The surface this binder covers on its target, a DUF3052 domain-containing protein from Clostridium, is a stretch of strand with helices alongside, mixing hydrophobic side chains with lysines and arginines. The binder is an 86-residue minibinder that meets it with its first and fourth helices. All the structures and binding outcomes we will see come from computation, and none has been measured.

The target, possibly one domain of the full protein: MESTVYKKMRLKEGTSGVYLYAPEAYIDMAAEQDFVNFSEKDKYGFVHLFISSKKDYEDRIDEAISKLEDGGALWISYPKSDRKNKYDVNRDILFALTPEKDYIACSSVALDEIWAAMRFKKI

The starting binder: SNLSPKERKRPYIQARVMAKDLLQYLEENYGKAPYTEEEVESASDEELLAMLADIVRRALAEGRPEDLDVFEFSLEVLREIIRALQ

The predicted pose of the binder on its target:
């Protein structure tokens, strides 16, 4: 997992960020770069939530939104289904769920072979 | 049940957000974009869908392999928007 994903996410250098429930590979990558500033704050310009299920979304989404600055970038990552691993969360599920929170999907990138990430904007 | 005016407009709101997002991506990563954010913001709902389709088509035709996930996602969402409006 490469820190160049932050440019694909169209984050500006020095953006304040937080990641929530991230896998170890993401945490390690985040620690080795200074493009995104992960110093602790009350609210962030970039919030990156990781979920592995619909239940994870339900349990975690309000926490993620609570940490997001007005006009900030909300990103949600979920694992891609494959032949061996079928998840009850995916792109179509997130399309259906996030309007209830007044968010709509506007872009997606791959983080690596396992994780996709989708960007959401508040309506 | 009946859709509110806002709900009927939601596909166009999503299309406008996506178009602006793609234009910013293209400007930052390719140094150019076929439209300005002002042109997208001022476009009618019909003009907007044509603009978004044009942006996606160009991105897929000219894009680098490492960016195809971004552009293919945009194509898929555009298809869903068009379907929702029929």
């Amino acid at each position: 997992m490469e820190s160049t994903v932050y440019k694909k996410m169209r984050l500006k250098e020095g953006t304040s960020g937080v990641y929530l429930y991230a896998p170890e590979a993401y945490i390690d990558m985040a620690a080795e770069q200074d493009f995104v500033n992960f110093s602790e704050k009350d609210k962030y310009g970039f919030v990156h939530l990781f979920i592995s299920s619909k239940k994870d979304y339900e349990d975690r989404i309000d926490e993620a939104i609570s940490k997001l600055e007005d006009g900030g970038a909300l990103w949600i990552s979920y694992p891609k289904s494959d032949r061996k691993n079928k998840y009850d969360v995916n792109r179509d599920i997130l399309f259906a769920l996030t309007p209830e929170k007044d968010y709509i999907a506007c872009s997606s990138v791959a983080l690596d072979e396992i994780w996709a990430a989708m960007r959401f904007k508040k309506i | 049940s009946n859709l509110s005016p806002k709900e009927r407009k939601r596909p166009y709101i999503q299309a406008r957000v996506m178009a602006k997002d793609l234009l910013q991506y293209l400007e930052e990563n390719y140094g150019k974009a076929p439209y300005t954010e002002e042109e997208v913001e001022s476009a009618s709902d019909e003009e907007l869908l044509a603009m978004l389709a044009d942006i996606v088509r160009r991105a897929l035709a000219e894009g680098r392999p490492e960016d195809l996930d971004v552009f293919e996602f945009s194509l898929e969402v555009l298809r869903e928007i068009i379907r929702a409006l029929q």

## Mutant 1: positions 24 and 73

We begin with Gln24 to Glu and Phe73 to Trp in the binder, and the modelled interaction gets much stronger. On the first helix, Glu24 still rests against the target's Arg10 and adds a salt bridge to it. On the fourth, the larger ring gives up the target's Arg91, keeps Phe95, Ser107, Ser108 and Met118, and reaches Ala105 and Cys106. Either mutation could account for the gain. We keep both, making this the best design so far.

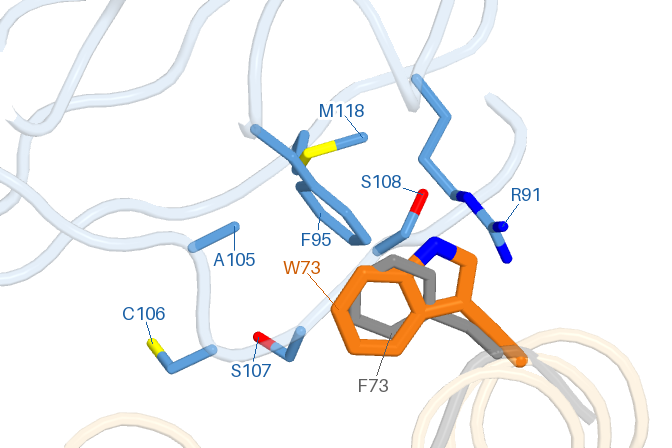
Phe73 to Trp near the target's Phe95, Ala105, Cys106 and Met118, with the old side chain gray, the new one orange and target residues blue. Dashes in these pictures mark polar contacts in a single prediction; only those that persist from model to model count as bonds in the text.

## Mutant 2: positions 66 and 67

Glu66 to Ile with Asp67 to Glu ranks far lower. On the fourth helix, Glu66 makes a backbone hydrogen bond to the target's Lys8; isoleucine trades it for packing against Thr4 and Lys8. Position 67 goes from no steady contact to grazing the target's Lys7. The binder's Glu24 also loses its salt bridge, so the disturbance seems to spread.

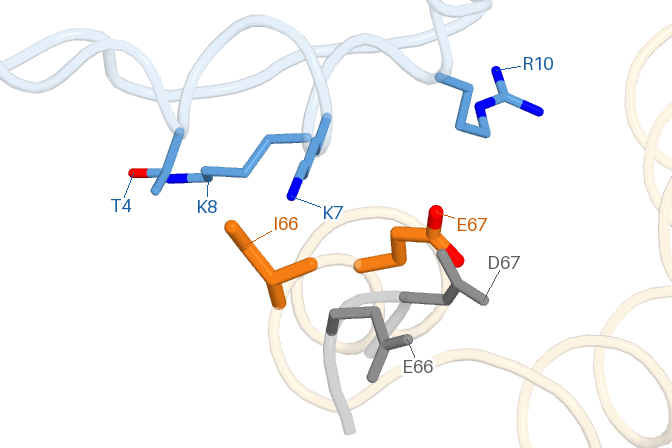
Glu66 to Ile and Asp67 to Glu near the target's Thr4, Lys7 and Lys8, with the old binder overlaid on the new pose.

## Mutant 3: positions 25 and 73

Combining Tyr25 to Met and Trp73 to Phe is predicted to diminish binding sharply. Methionine keeps tyrosine's contact with the target's Arg10 but misses Lys8. Phenylalanine regains the target's Arg91 while losing Phe95 and Ala105. Large aromatics may cover these surfaces better, though we cannot divide the cost between the two.

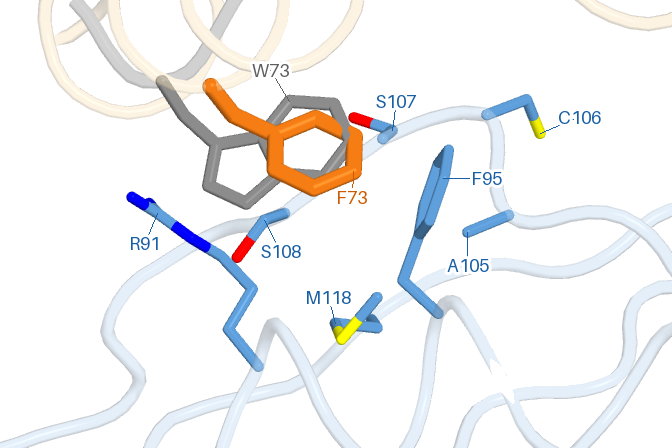
Trp73 to Phe beside the target's Arg91, Phe95, Ala105 and Met118.

## Mutant 4: position 14

With Gln14 to Asn, the modelled interaction gets much weaker, and no reliable pose emerges. Glutamine, on the first helix, lies against the target's Ile104 and hydrogen-bonds to the backbone of Ala105. Asparagine has the same amide on a chain one carbon shorter, so it probably cannot reach.

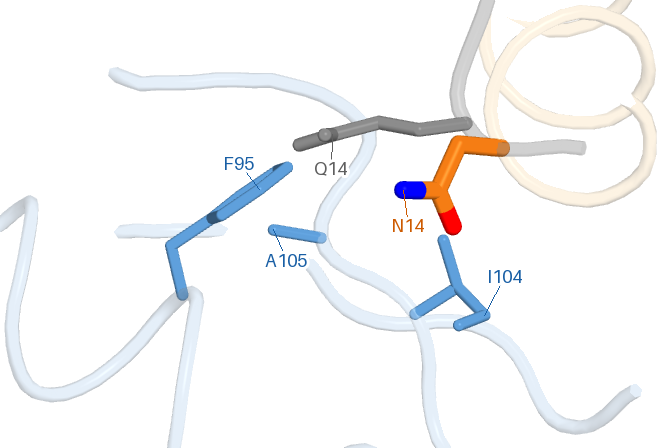
Gln14 to Asn near the target's Phe95, Ile104 and Ala105.

## Mutant 5: position 29

Asn29 to Met ranks higher and becomes the best design so far. On the first helix, asparagine only brushes the target's Lys7 and Arg10, and methionine brushes Lys7 alone. These faint contacts do not explain the gain.

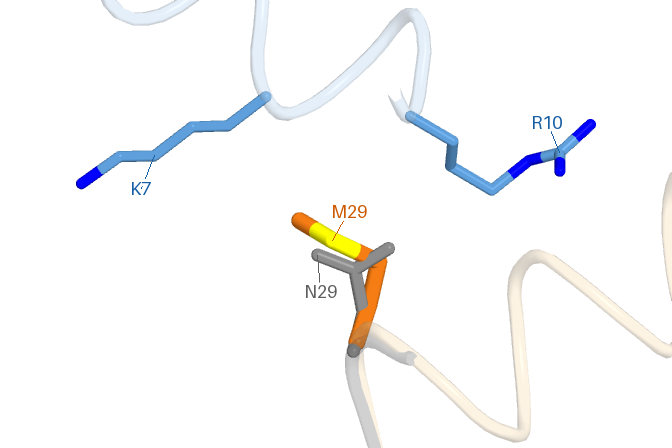
Asn29 to Met near the target's Lys7 and Arg10.

## Mutant 6: positions 17 and 24

Next come Val17 to Ile and Glu24 to Tyr, which together rank far lower. Although isoleucine is larger, it loses the target's Ile104, keeping Cys106 and Lys121. Tyrosine lies against the target's Arg10 but cannot form a salt bridge. A poorer fit, the missing charge or both may be responsible.

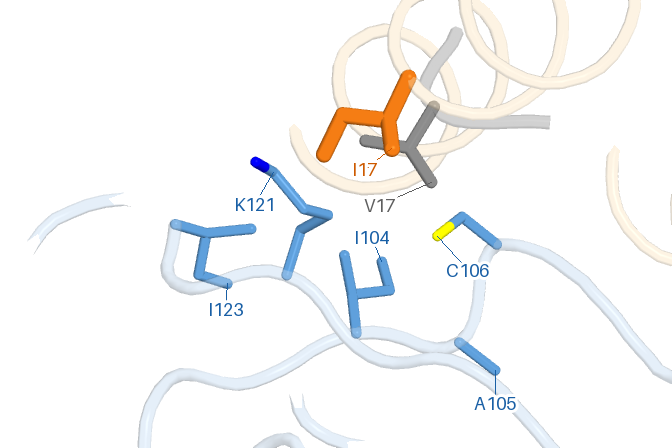
Val17 to Ile among the target's Ile104, Cys106 and Lys121.

## Mutant 7: position 21

Asp21 to Asn is predicted to diminish binding. On the first helix, aspartate forms salt bridges with the target's Arg10 and Arg119. The neutral amide keeps the contacts with Cys106 and Ser107 but replaces both bridges with a hydrogen bond to Arg10. The lost charge is a plausible cost in this design.

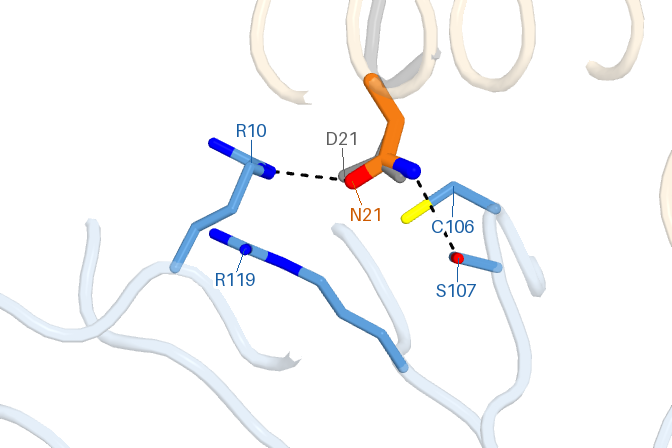
Asp21 to Asn beside the target's Arg10, Cys106, Ser107 and Arg119.

## Mutant 8: position 74

Ser74 to His leaves the ranking about the same. Serine, on the fourth helix, has no steady target contact, whereas histidine hydrogen-bonds to the backbone of the target's Cys106 and touches Ser107. Meanwhile the binder's Asp21 loses its bond to Ser107, perhaps cancelling the benefit. We stay with serine.

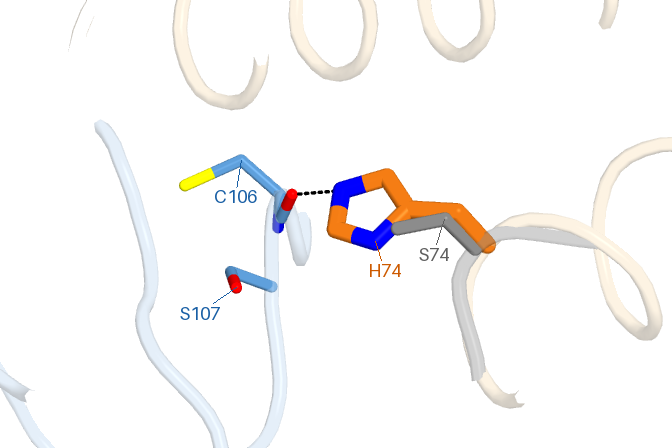
Ser74 to His next to the target's Cys106 and Ser107.

## Mutant 9: positions 67 and 76

The modelled interaction weakens with Asp67 to Leu and Glu76 to Leu. Position 67 moves from skimming the target's Lys8 to packing against Arg10, while position 76, also on the fourth helix, gives up its salt bridge with Arg91. The whole pose shifts. Removing two acids may suit this basic surface poorly.

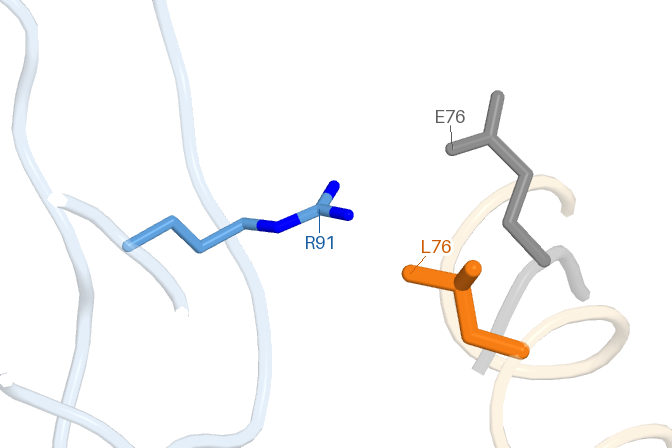
Glu76 to Leu by the target's Arg91, with the old binder overlaid on the new pose.

## Mutant 10: position 66

Glu66 to Ala ranks far lower. The backbone hydrogen bond to the target's Lys8 disappears, as does a distant salt bridge from the binder's Glu80 to the target's Arg91. Alanine has the same backbone atoms, so we infer that glutamate's side chain helps position this part of the binder.

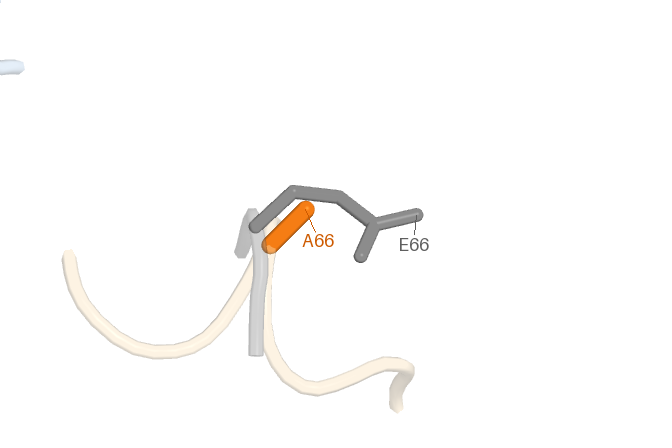
Glu66 to Ala, with no target residue near enough to draw.

## Mutant 11: position 14

For Gln14 to Trp, the prediction is a large drop in binding. Tryptophan keeps the target's Ile104 and adds Phe95, but loses the hydrogen bond to the backbone of Ala105. Extra hydrophobic contact apparently cannot replace it.

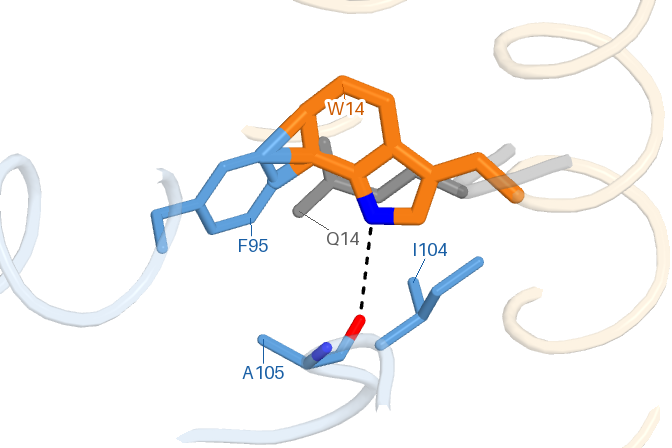
Gln14 to Trp beside the target's Phe95, Ile104 and Ala105.

## Mutant 12: positions 21 and 66

Pairing Asp21 to Ser with Glu66 to Arg makes the modelled interaction much weaker. Serine hydrogen-bonds to the target's Arg10, Ser107 and Cys106 backbone, but both salt bridges are gone. Arg66 loses the bond to the target's Lys8 and brings like charge toward it. Either mutation could hurt.

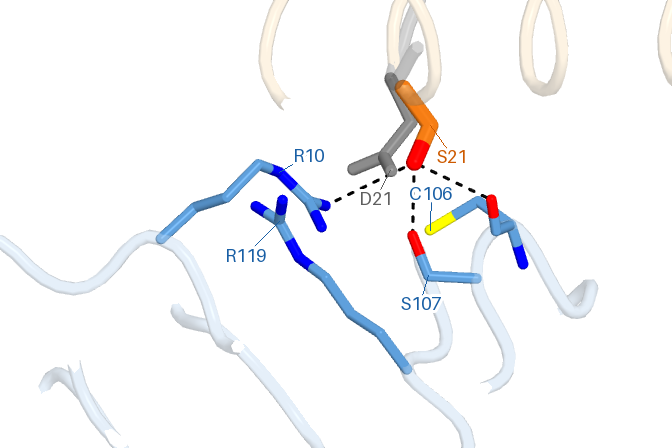
Asp21 to Ser among the target's Arg10, Cys106, Ser107 and Arg119.

## Mutant 13: positions 14 and 28

Gln14 to Met plus Glu28 to Lys ranks far lower. Like tryptophan, methionine touches the target's Phe95 and Ile104 without bonding to Ala105. On the same helix, position 28 leaves the target's Arg10 and only grazes Lys7, Leu11 and Lys12. Charge repulsion may add to the cost of the missing bond.

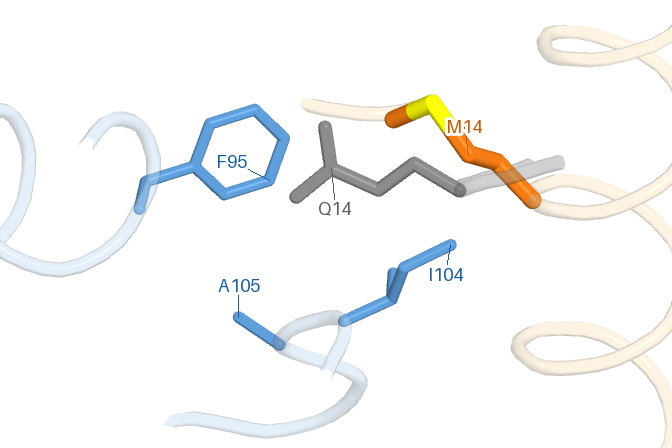
Gln14 to Met near the target's Phe95, Ile104 and Ala105.

## Mutant 14: positions 11 and 21

Pro11 to Ala together with Asp21 to Asn is predicted to boost binding, and both join the best design so far. Asn21 again swaps two salt bridges for a hydrogen bond to the target's Arg10. Position 11 has no steady target contact either way, but the binder's Ile13 now meets the target's Ile104.

Remember that Asn21 alone ranks lower on the same background, so the difference comes from Ala11. Replacing proline may let the first helix settle more favorably, though Ala11 is untested with Asp21.

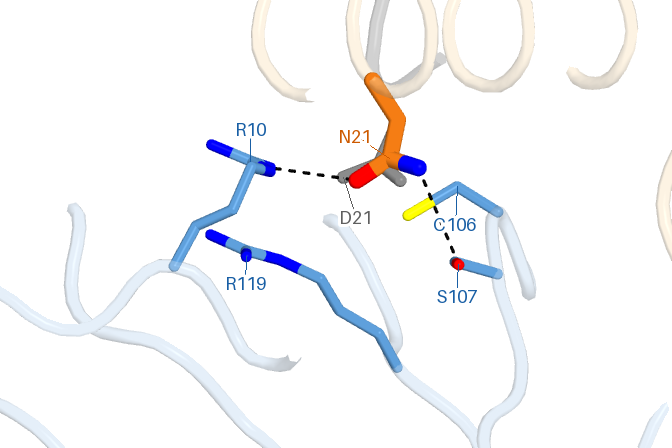
Asp21 to Asn with the target's Arg10, Cys106, Ser107 and Arg119.

## Mutant 15: positions 69 and 73

With Asp69 to Gln and Trp73 to Asn, the mutant ranks far lower and has no dependable pose. Before the change, Asp69 on the fourth helix forms a salt bridge with the target's Lys8 and hydrogen-bonds to the backbone of Ala110, while Trp73 covers a broad patch. Losing both charge and ring probably removes much of this helix's grip.

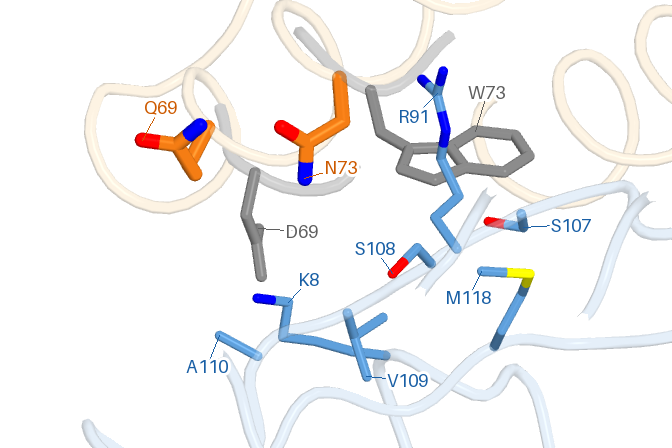
Asp69 to Gln and Trp73 to Asn, overlaid on the earlier pose, near the target's Lys8, Ser108, Ala110 and Met118.

## Mutant 16: positions 24 and 70

Glu24 to Ile and Val70 to Ala greatly weaken the modelled interaction, leaving the pose uncertain. Isoleucine cannot make glutamate's salt bridge to the target's Arg10. Val70, on the fourth helix, only skims the target's Lys8 and Ser107 through Val109, so the charge is the more obvious suspect, but neither mutation is isolated.

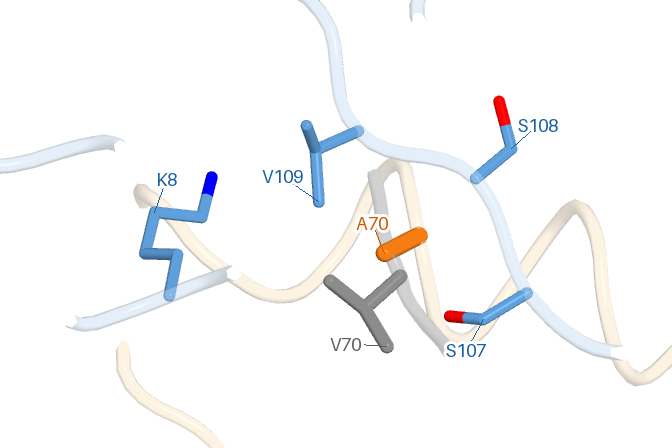
Val70 to Ala, overlaid on the earlier pose, by the target's Lys8, Ser107, Ser108 and Val109.

## Mutant 17: positions 29 and 69

Met29 to Gly with Asp69 to Glu leaves predicted binding essentially unchanged. Position 29 goes from brushing the target's Lys7 to brushing Arg10. Glu69 loses the bridge to the target's Lys8, keeps the bond to Ala110 and packs against Val109 and Ala110. The binder's Glu24 switches its salt bridging from the target's Arg10 to Arg119 and Lys121. Gains and losses may balance, and we keep neither mutation.

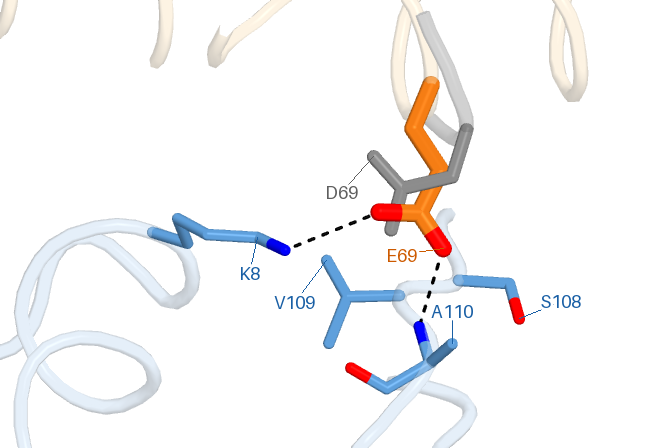
Asp69 to Glu near the target's Lys8, Val109 and Ala110.

## What this target wants

The best design overall is mutant 14, which ranks far higher than the start and has a confidently predicted interface. It carries Pro11 to Ala, Asp21 to Asn, Gln24 to Glu, Asn29 to Met and Phe73 to Trp.

Its sequence: SNLSPKERKRAYIQARVMAKNLLEYLEEMYGKAPYTEEEVESASDEELLAMLADIVRRALAEGRPEDLDVFEWSLEVLREIIRALQ

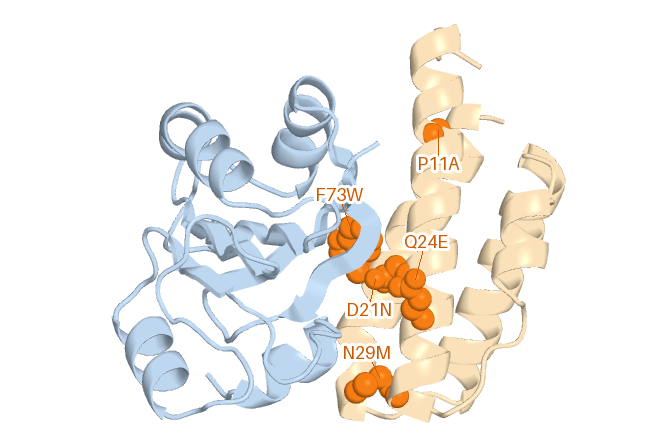
The final complex, with the target pale blue, the binder pale orange and the side chains that differ from the start as orange spheres.

Along the target's strand, the predictions favor glutamine at binder position 14, long and polar enough to bond to the backbone of the target's Ala105. Shorter or hydrophobic replacements fare badly. They also favor designs with valine at 17, tyrosine at 25 and tryptophan at 73, although these positions change only in paired mutations.

Around the target's Lys8 and Arg10, the predictions favor acids on the binder: glutamate at 24, 28 and especially 66, and aspartate or perhaps glutamate at 69. Avoid hydrophobic or positive replacements there. Binder position 21 accepts asparagine when position 11 is alanine, and methionine at 29 ranks above asparagine, so residues that hardly meet the target deserve attention too. Above all, avoid giving up a backbone hydrogen bond just to gain packing.